Mutations in a nanobody directed at a Microcoleus Uma2 family endonuclease

The target, a Uma2 family endonuclease from an unclassified Microcoleus, possibly a single domain of it: MPYSANLKFRCVRPDSTVDFDRDVKVPNYARSGIQEVWLWDLEENCLEVYRQPTINGYTSIQKFERGQQISPLAFPDFVVSIDLILG

The starting nanobody (VHH), numbered sequentially along the chain, as is the target: QVQLVESGGGLVQAGGTLKLSCAASGSLSSNYTLAWYRQAPGKQRELVASISSGDNTYYADSVKGRFTISKDNAENTLYLRMNSLKPEDTAVYYCKATDFLSYYTEKYWGQGTQVTVSS

Backbone model:
């Protein structure tokens, strides 16, 4: 899937003090108008999907777990299994 | 099983407005995406707008600011309000539902409704 203003993929590793992706990068993506962010949380073993960017961050955050499917809103025909993302 | 039926297409002058409807029969799960696609003669089918079960929306750049996608959960109907129509919006418009189930998905297409924008 090409990189674009519509979708970003990020992987979050366990961190003892600061979650840089959630606290810094994701809010910056929202301010830049990136419409959807998929954040792979290795500690919680889930996919967080951020949608509806505003200057104050994303207003929609959903978690997806094994057994679930999802498509990016900009690419509805590309269905992704959460099992395949989490391995 | 879900069946989708579009309506509301027709002939309109440039600058005009149309509202398309897509009535769904049957039940979708709690996790789905509804979308409008269009196909002009000689062109590939393209995504116009999409809306998730959680009301998150996306618009193609060519329609952003002019078109509005919405849904009515009580009436099981998807809408596309098209303002400031241009001749390049002329196409067959299709409704699509993608229902995300455990371990698989179901996809449904409508038959299409013609929109023609004259100059």
């Amino acid at each position: 899937m090409p990189y674009s203003a519509n979708l970003k993929f990020r992987c979050v590793r366990p961190d003892s003090t600061v979650d840089f992706d959630r606290d810094v990068k994701v809010p910056n993506y929202a301010r830049s108008g990136i419409q959807e962010v998929w954040l792979w949380d290795l500690e919680e073993n889930c996919l967080e999907v951020y949608r509806q960017p505003t200057i104050n961050g994303y207003t929609s955050i959903q978690k997806f777990e094994r057994g679930q499917q999802i498509s990016p809103l900009a690419f509805p025909d590309f269905v992704v299994s959460i099992d395949l993302i989490l391995g | 099983q879900v069946q989708l039926v579009e309506s509301g297409g027709g002939l309109v002058q440039a600058g005009g407005t149309l509202k398309l409807s897509c009535a769904a029969s049957g039940s979708l799960s709690s996790n789905y995406t509804l979308a409008w696609y269009r196909q002009a003669p000689g062109k590939q089918r393209e995504l116009v707008a999409s809306i998730s079960s959680g009301d998150n929306t996306y618009y193609a750049d060519s329609v952003k600011g002019r078109f509005t996608i919405s849904k009515d959960n009580a009436e099981n109907t998807l809408y596309l309000r098209m303002n400031s129509l241009k001749p390049e919006d002329t196409a067959v418009y299709y409704c699509k539902a993608t229902d995300f189930l455990s371990y698989y998905t179901e996809k449904y297409w409508g038959q299409g409704t013609q929109v023609t924008v004259s100059s």

All structures and binding effects described here are computed predictions, and none has been measured.

(1) The first mutant combines S50Y in CDR2 with L101Y in CDR3, and per the model it probably impairs recognition of the target severely. In the starting design, binder S50 forms a hydrogen bond with the backbone of target L73, while binder L101 only grazes target G67 and Q69. The mutant has no reliable predicted binding mode. A tyrosine ring may be too large for the space that serine occupies, although this pair cannot show which mutation is responsible. The starting design remains the running best.

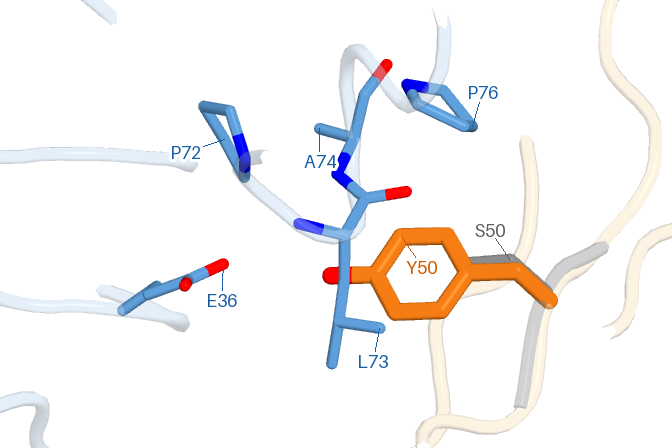
S50Y overlaid on the earlier pose near target P72, L73, A74 and P76, with the old side chain in gray, the new one in orange and target residues in blue. The close-ups each come from a single predicted structure, whose polar contacts are dashed; the text goes by what most predictions agree on, which may be fewer bonds.

(2) From what the model says, S50V alone likely diminishes binding by a wide margin. Valine is only modestly larger than serine, but it has no hydroxyl to offer the backbone of target L73, and the model no longer places the nanobody with confidence. This suggests that the polar contact matters and that a small hydrophobic group cannot replace it. Serine is kept.

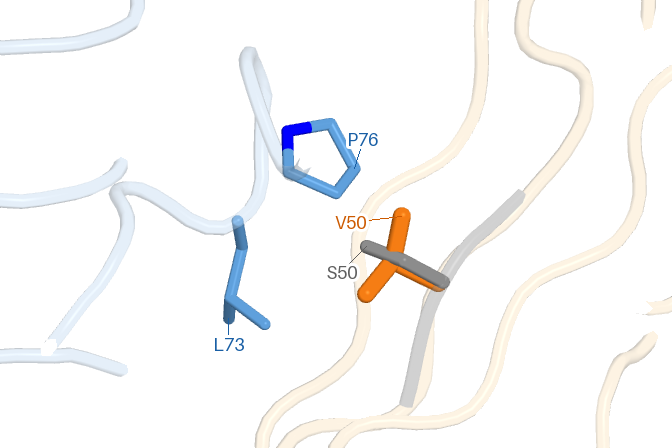
S50V overlaid on the earlier pose, beside target L73 and P76.

(3) If L101Y were made alone, binding would probably be compromised, though less severely than with the first mutant. The original CDR3 leucine makes only glancing contact with target G67 and Q69, yet the tyrosine mutant yields no dependable complex. Such marginal contacts do not explain the loss, and an effect on the shape of the loop is only a possibility. Leucine stays.

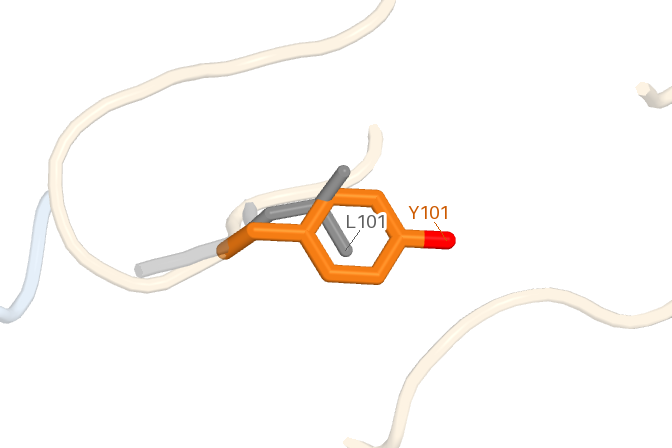
L101Y in close-up, with no target residue near enough to be drawn.

(4) Per the model, F100I in CDR3 probably leaves recognition of the target intact. The binder's phenylalanine rests against target Q69, I70, S71 and V79, and isoleucine keeps all of these but S71. Elsewhere, binder T33 meets target P76, and binder T57 takes over from N56 in hydrogen bonding to target Q52, while binder Y103 stops packing against target G67. The patch appears to accept an aliphatic side chain about as readily as an aromatic one. With no clear gain, the running best retains F100.

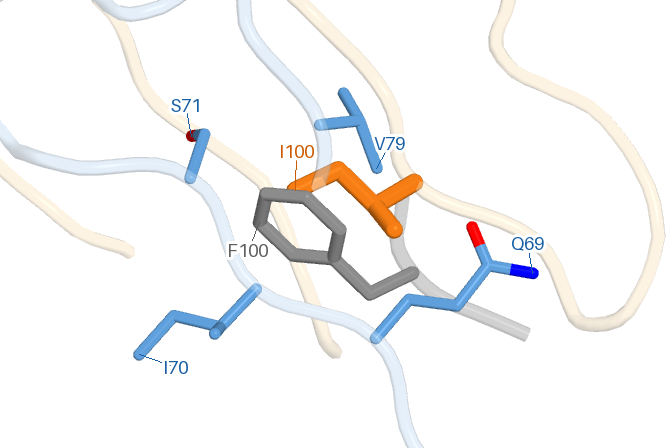
F100I with target Q69, I70, S71 and V79.

(5) From what the model says, S50G in CDR2 together with Y103F in CDR3 likely diminishes binding sharply. No trustworthy complex emerges. Glycine removes the side chain that bonds to the backbone of target L73. Binder Y103 lies against target G67 and shares a backbone-to-backbone hydrogen bond with it, and phenylalanine could in principle preserve both interactions. The loss of the serine is therefore the more plausible cause, although it is not isolated here. Neither mutation is kept.

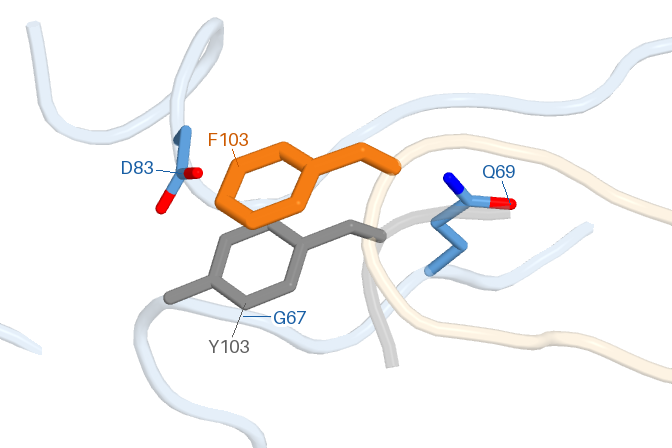
Y103F with target G67, Q69 and D83.

(6) If I51K were made in CDR2, binding would probably be badly compromised. Binder I51 has only a slight contact with target L73, which does not account for the model's failure to settle on a pose for the mutant. In nanobodies this side chain usually points into the body of the domain, so a charged lysine may disturb the support for CDR2. The running best is unchanged.

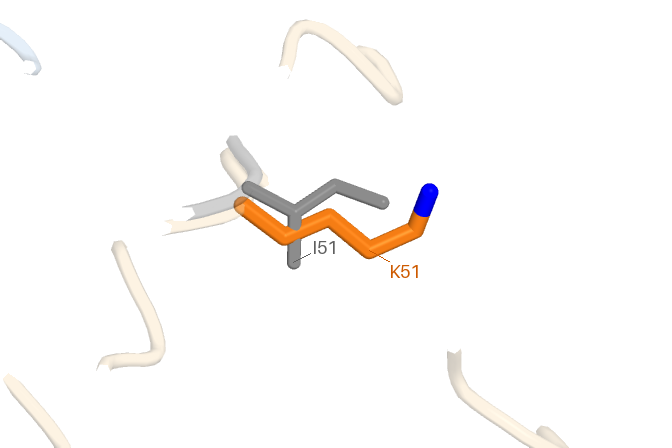
I51K in close-up, with no target residue within drawing range.

(7) Per the model, pairing S50G in CDR2 with F100E in CDR3 probably impairs recognition greatly. The binder again gives up the hydroxyl that reaches the backbone of target L73. It also exchanges the ring lying across target Q69, I70, S71 and V79 for a carboxylate, which would be costly to strip of water next to isoleucine and valine. Either change could explain why no convincing complex forms, and both are discarded.

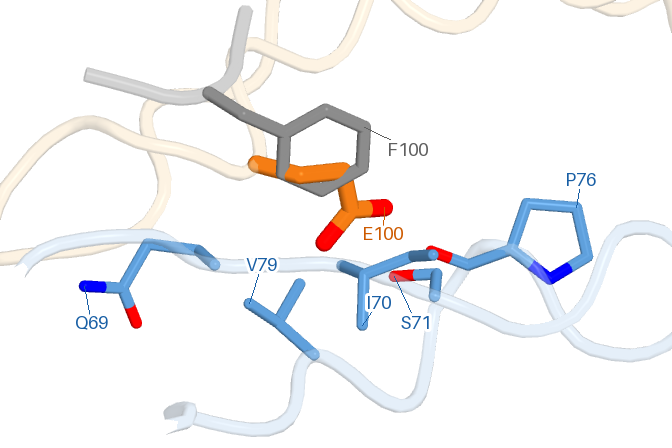
F100E overlaid on the earlier pose, among target Q69, I70, S71, P76 and V79.

(8) From what the model says, S50T in CDR2 likely enhances binding. Threonine preserves the hydrogen bond that serine makes to the backbone of target L73, and with its extra methyl group it also packs against that residue. The comparison with S50V is instructive: valine has nearly the same shape as threonine, so their opposite outcomes point to the hydroxyl as the decisive feature. The S50T mutant becomes the running best.

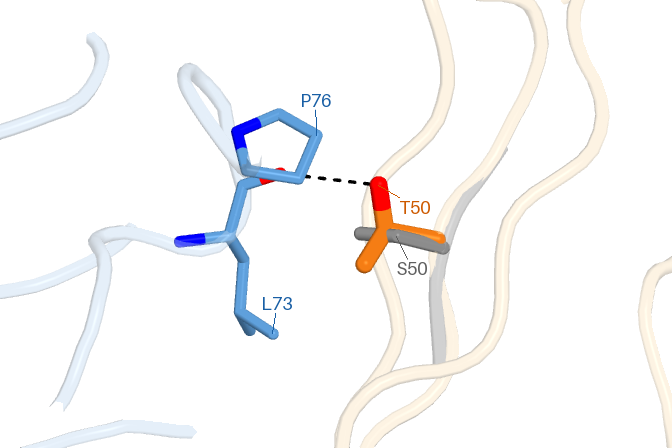
S50T beside target L73 and P76.

(9) If Y58I in CDR2 and K107H in CDR3 were made together, binding would probably be heavily compromised. Binder Y58 covers target N6, L73 and A74, whereas binder K107 merely brushes target D77 and V79. The mutant cannot be positioned reliably. A branched isoleucine may fail to reproduce the broad, flat surface of the ring, which makes position 58 the likelier source of the loss, though the mutations are not separated. The running best keeps Y58 and K107.

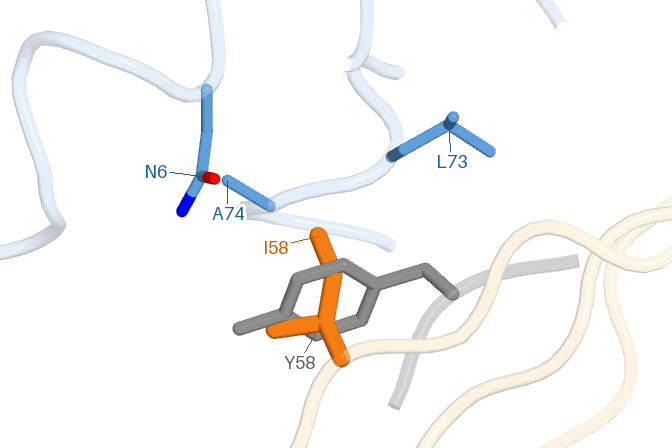
Y58I with target N6, L73 and A74.

(10) Per the model, T50Q probably impairs recognition of the target severely. The threonine's hydrogen bond and packing with target L73 give way to an uncertain binding mode. Glutamine can also form hydrogen bonds, but its polar group lies farther from the main chain and may overshoot the partner that a short hydroxyl side chain reaches. Polarity alone thus seems insufficient at this CDR2 position, and T50 is retained.

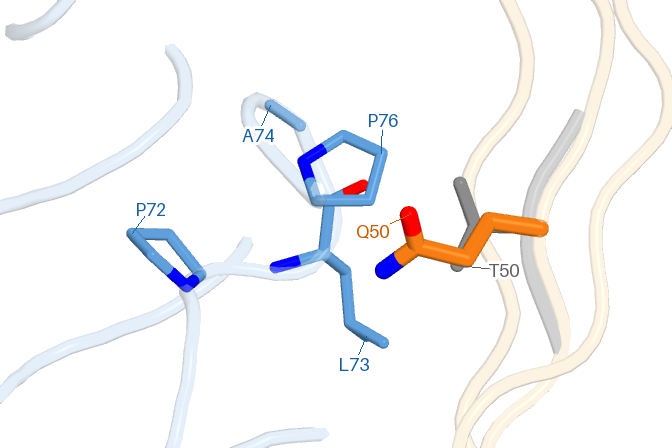
T50Q overlaid on the earlier pose, near target P72, L73, A74 and P76.

(11) From what the model says, the CDR2 pair N56L and Y58L likely diminishes binding greatly. Binder N56 sits against target R51 and Q52 and forms hydrogen bonds with target Q52 and S60, which a leucine side chain cannot do. The other leucine replaces the ring that covers target N6, L73 and A74. No credible complex remains to inspect, so the loss may reflect the missing amide, the missing ring or both. Neither mutation is carried forward.

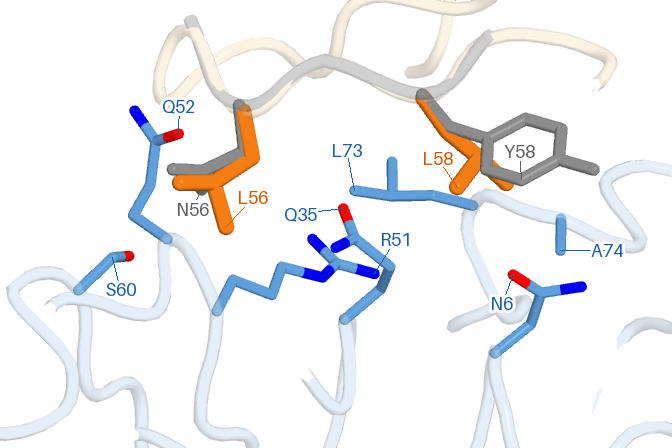
N56L and Y58L overlaid on the earlier pose, with target N6, Q35, R51, Q52, S60, L73 and A74.

(12) If S52G were made in CDR2, binding would probably be compromised, though not drastically. Binder S52 lightly touches target R51 and L73, and glycine keeps only the faint contact with L73. So small a difference hardly explains the result. Glycine may also make the loop more flexible and so less well prepared to meet the target. The running best keeps its serine.

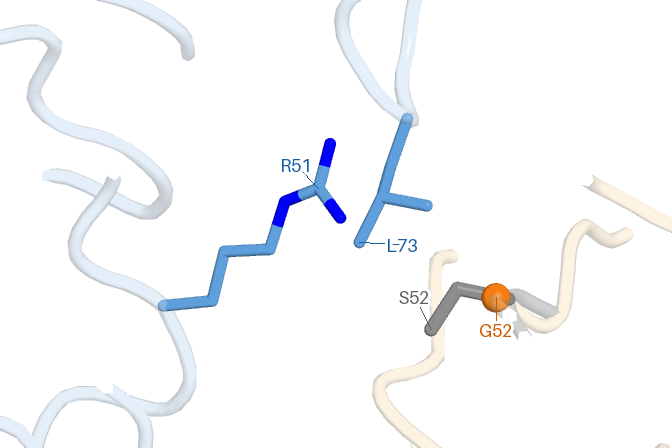
S52G with target R51 and L73.

(13) Per the model, G54N together with Y58F, both in CDR2, probably enhances recognition of the target. The binder's glycine has no stable contact, whereas the new asparagine forms a hydrogen bond with target Q62. Phenylalanine maintains the tyrosine's packing on target N6, L73 and A74 and extends it to target Q35, suggesting that the hydroxyl is dispensable while the ring remains. Binder T57 also gains a backbone hydrogen bond to target Q52. The gain cannot be assigned to either mutation alone, and both join T50 in the running best.

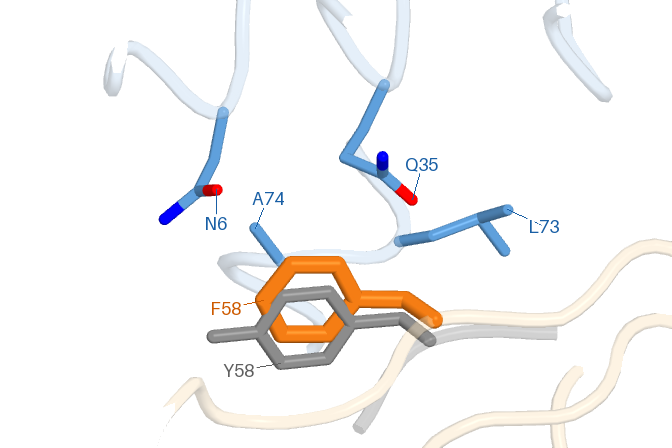
Y58F with target N6, Q35, L73 and A74.

(14) From what the model says, S52Y in CDR2 combined with Y103V in CDR3 likely diminishes binding steeply. The small binder S52 just reaches target R51 and L73, and a tyrosine there may crowd the approach of CDR2. Valine meanwhile removes the ring that binder Y103 lays against target G67. The predicted arrangement of the mutant is too uncertain to distinguish these explanations, and the running best stands.

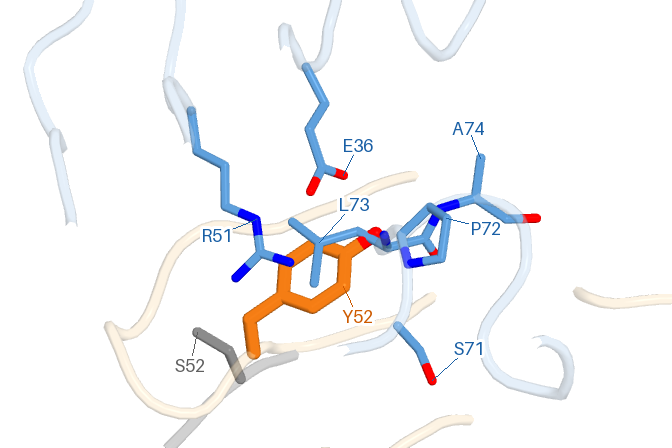
S52Y overlaid on the earlier pose, near target E36, R51, S71, P72, L73 and A74.

(15) If T98V and K107H were made together in CDR3, binding would probably be improved. Binder T98 only skims target P76 and V79, whereas valine packs against P76, as might be expected when a methyl replaces a hydroxyl beside a nonpolar proline ring. Histidine, like lysine before it, remains at the fringe of target D77 and V79. The contacts point to V98, but no mutant isolates it. That K107H is tolerated here also strengthens the case against Y58I in the ninth mutant. Both mutations enter the running best.

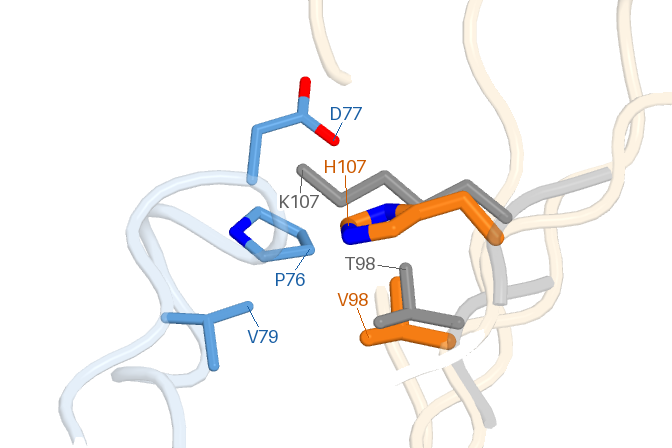
T98V and K107H with target P76, D77 and V79.

(16) Per the model, Y103T in CDR3 probably leaves recognition of the target intact. The binder's tyrosine packs against target G67 and shares a backbone hydrogen bond with it, while threonine loses both interactions and only brushes target Q69. These contacts therefore appear to contribute little. By inference, the severe losses in the fifth and fourteenth mutants owe more to S50G and S52Y than to the changes at position 103. The running best keeps Y103.

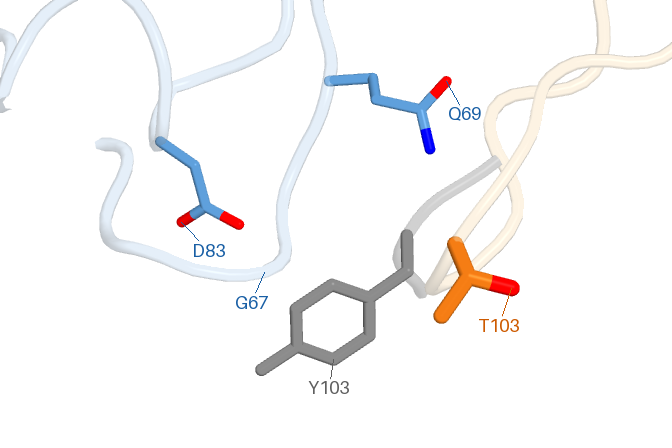
Y103T with target G67, Q69 and D83.

(17) From what the model says, S52P with N54R, both in CDR2, likely diminishes binding greatly. Proline replaces the serine at the edge of target R51 and L73 and restricts the backbone of the loop. Arginine replaces the asparagine bonded to target Q62 with a much longer side chain, whose positive charge may be unwelcome near target R51. Either could account for the absence of a well-defined complex. The running best retains S52 and N54.

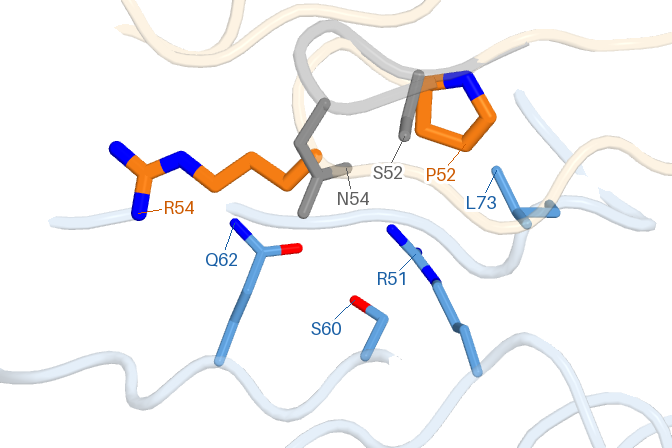
N54R and S52P overlaid on the earlier pose, with target R51, S60, Q62 and L73.

(18) If T50S were made, restoring the original CDR2 residue, binding would probably be essentially untouched. Serine gives up the packing against target L73 but keeps the hydrogen bond to its backbone. The advantage of threonine seen in the eighth mutant is thus not evident in this background, which suggests that the methyl group is helpful only in some settings, whereas the hydroxyl matters consistently. T50 stays in the running best.

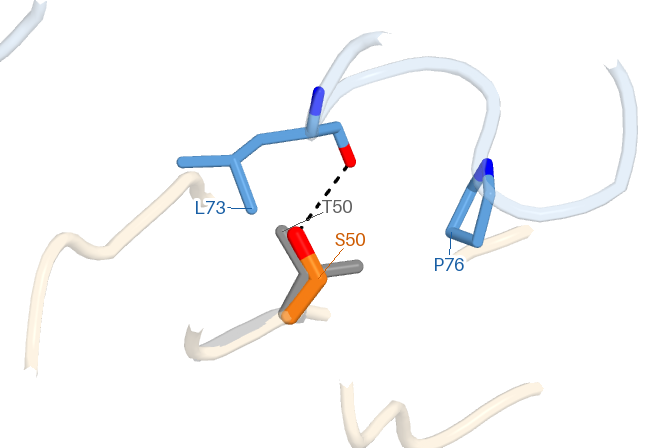
T50S beside target L73 and P76.

The best design overall is the fifteenth mutant, which carries S50T, G54N, Y58F, T98V and K107H. It is predicted to bind far better than the starting nanobody, although confidence in its modelled interface is only moderate.

Its sequence is: QVQLVESGGGLVQAGGTLKLSCAASGSLSSNYTLAWYRQAPGKQRELVATISSNDNTFYADSVKGRFTISKDNAENTLYLRMNSLKPEDTAVYYCKAVDFLSYYTEHYWGQGTQVTVSS

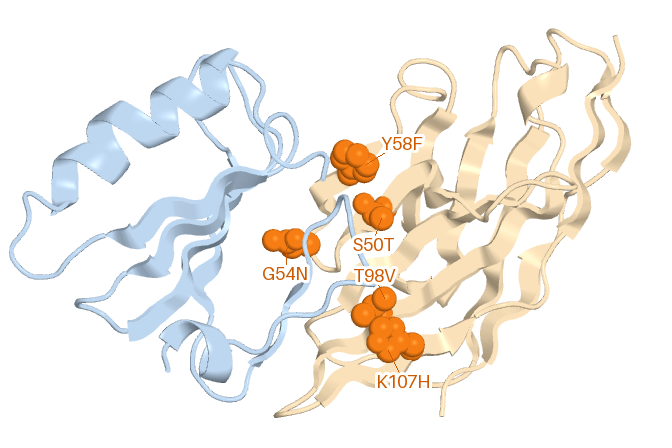
The whole final complex, with the target in pale blue, the binder in pale orange and the side chains that differ from the start as orange spheres.

Against this target, the predictions favor a binder that meets the loop around L73, A74 and P76 with closely fitted side chains. The clearest preference is for a short hydroxyl side chain, threonine or serine, at binder position 50 to bond with the backbone of target L73. They also favor an aromatic ring at binder position 58 over target N6, L73 and A74, and a hydrophobic residue, phenylalanine or isoleucine, at position 100 against target Q69, I70 and V79. Binder V98 on target P76 and binder N54 bonded to target Q62 belong to the best design, as does binder N56 bonded to target S60, though none is tested alone. Other contacts are present at both start and finish but are never varied: binder N31 with the backbone of target Q69, framework L47 with target A74 and P76, and a hydrogen bond from binder Y37 and a salt bridge from binder K96 to target D77. Binder positions 103 and 107 appear more permissive.

The predictions argue against valine or glutamine at binder position 50, lysine at 51, glycine at 52 and tyrosine at 101, even though the last three positions scarcely contact the target. On the weaker evidence of paired mutations, they also disfavor glycine or tyrosine at 50, tyrosine or proline at 52, arginine at 54, leucine at 56, an aliphatic residue at 58 and glutamate at 100.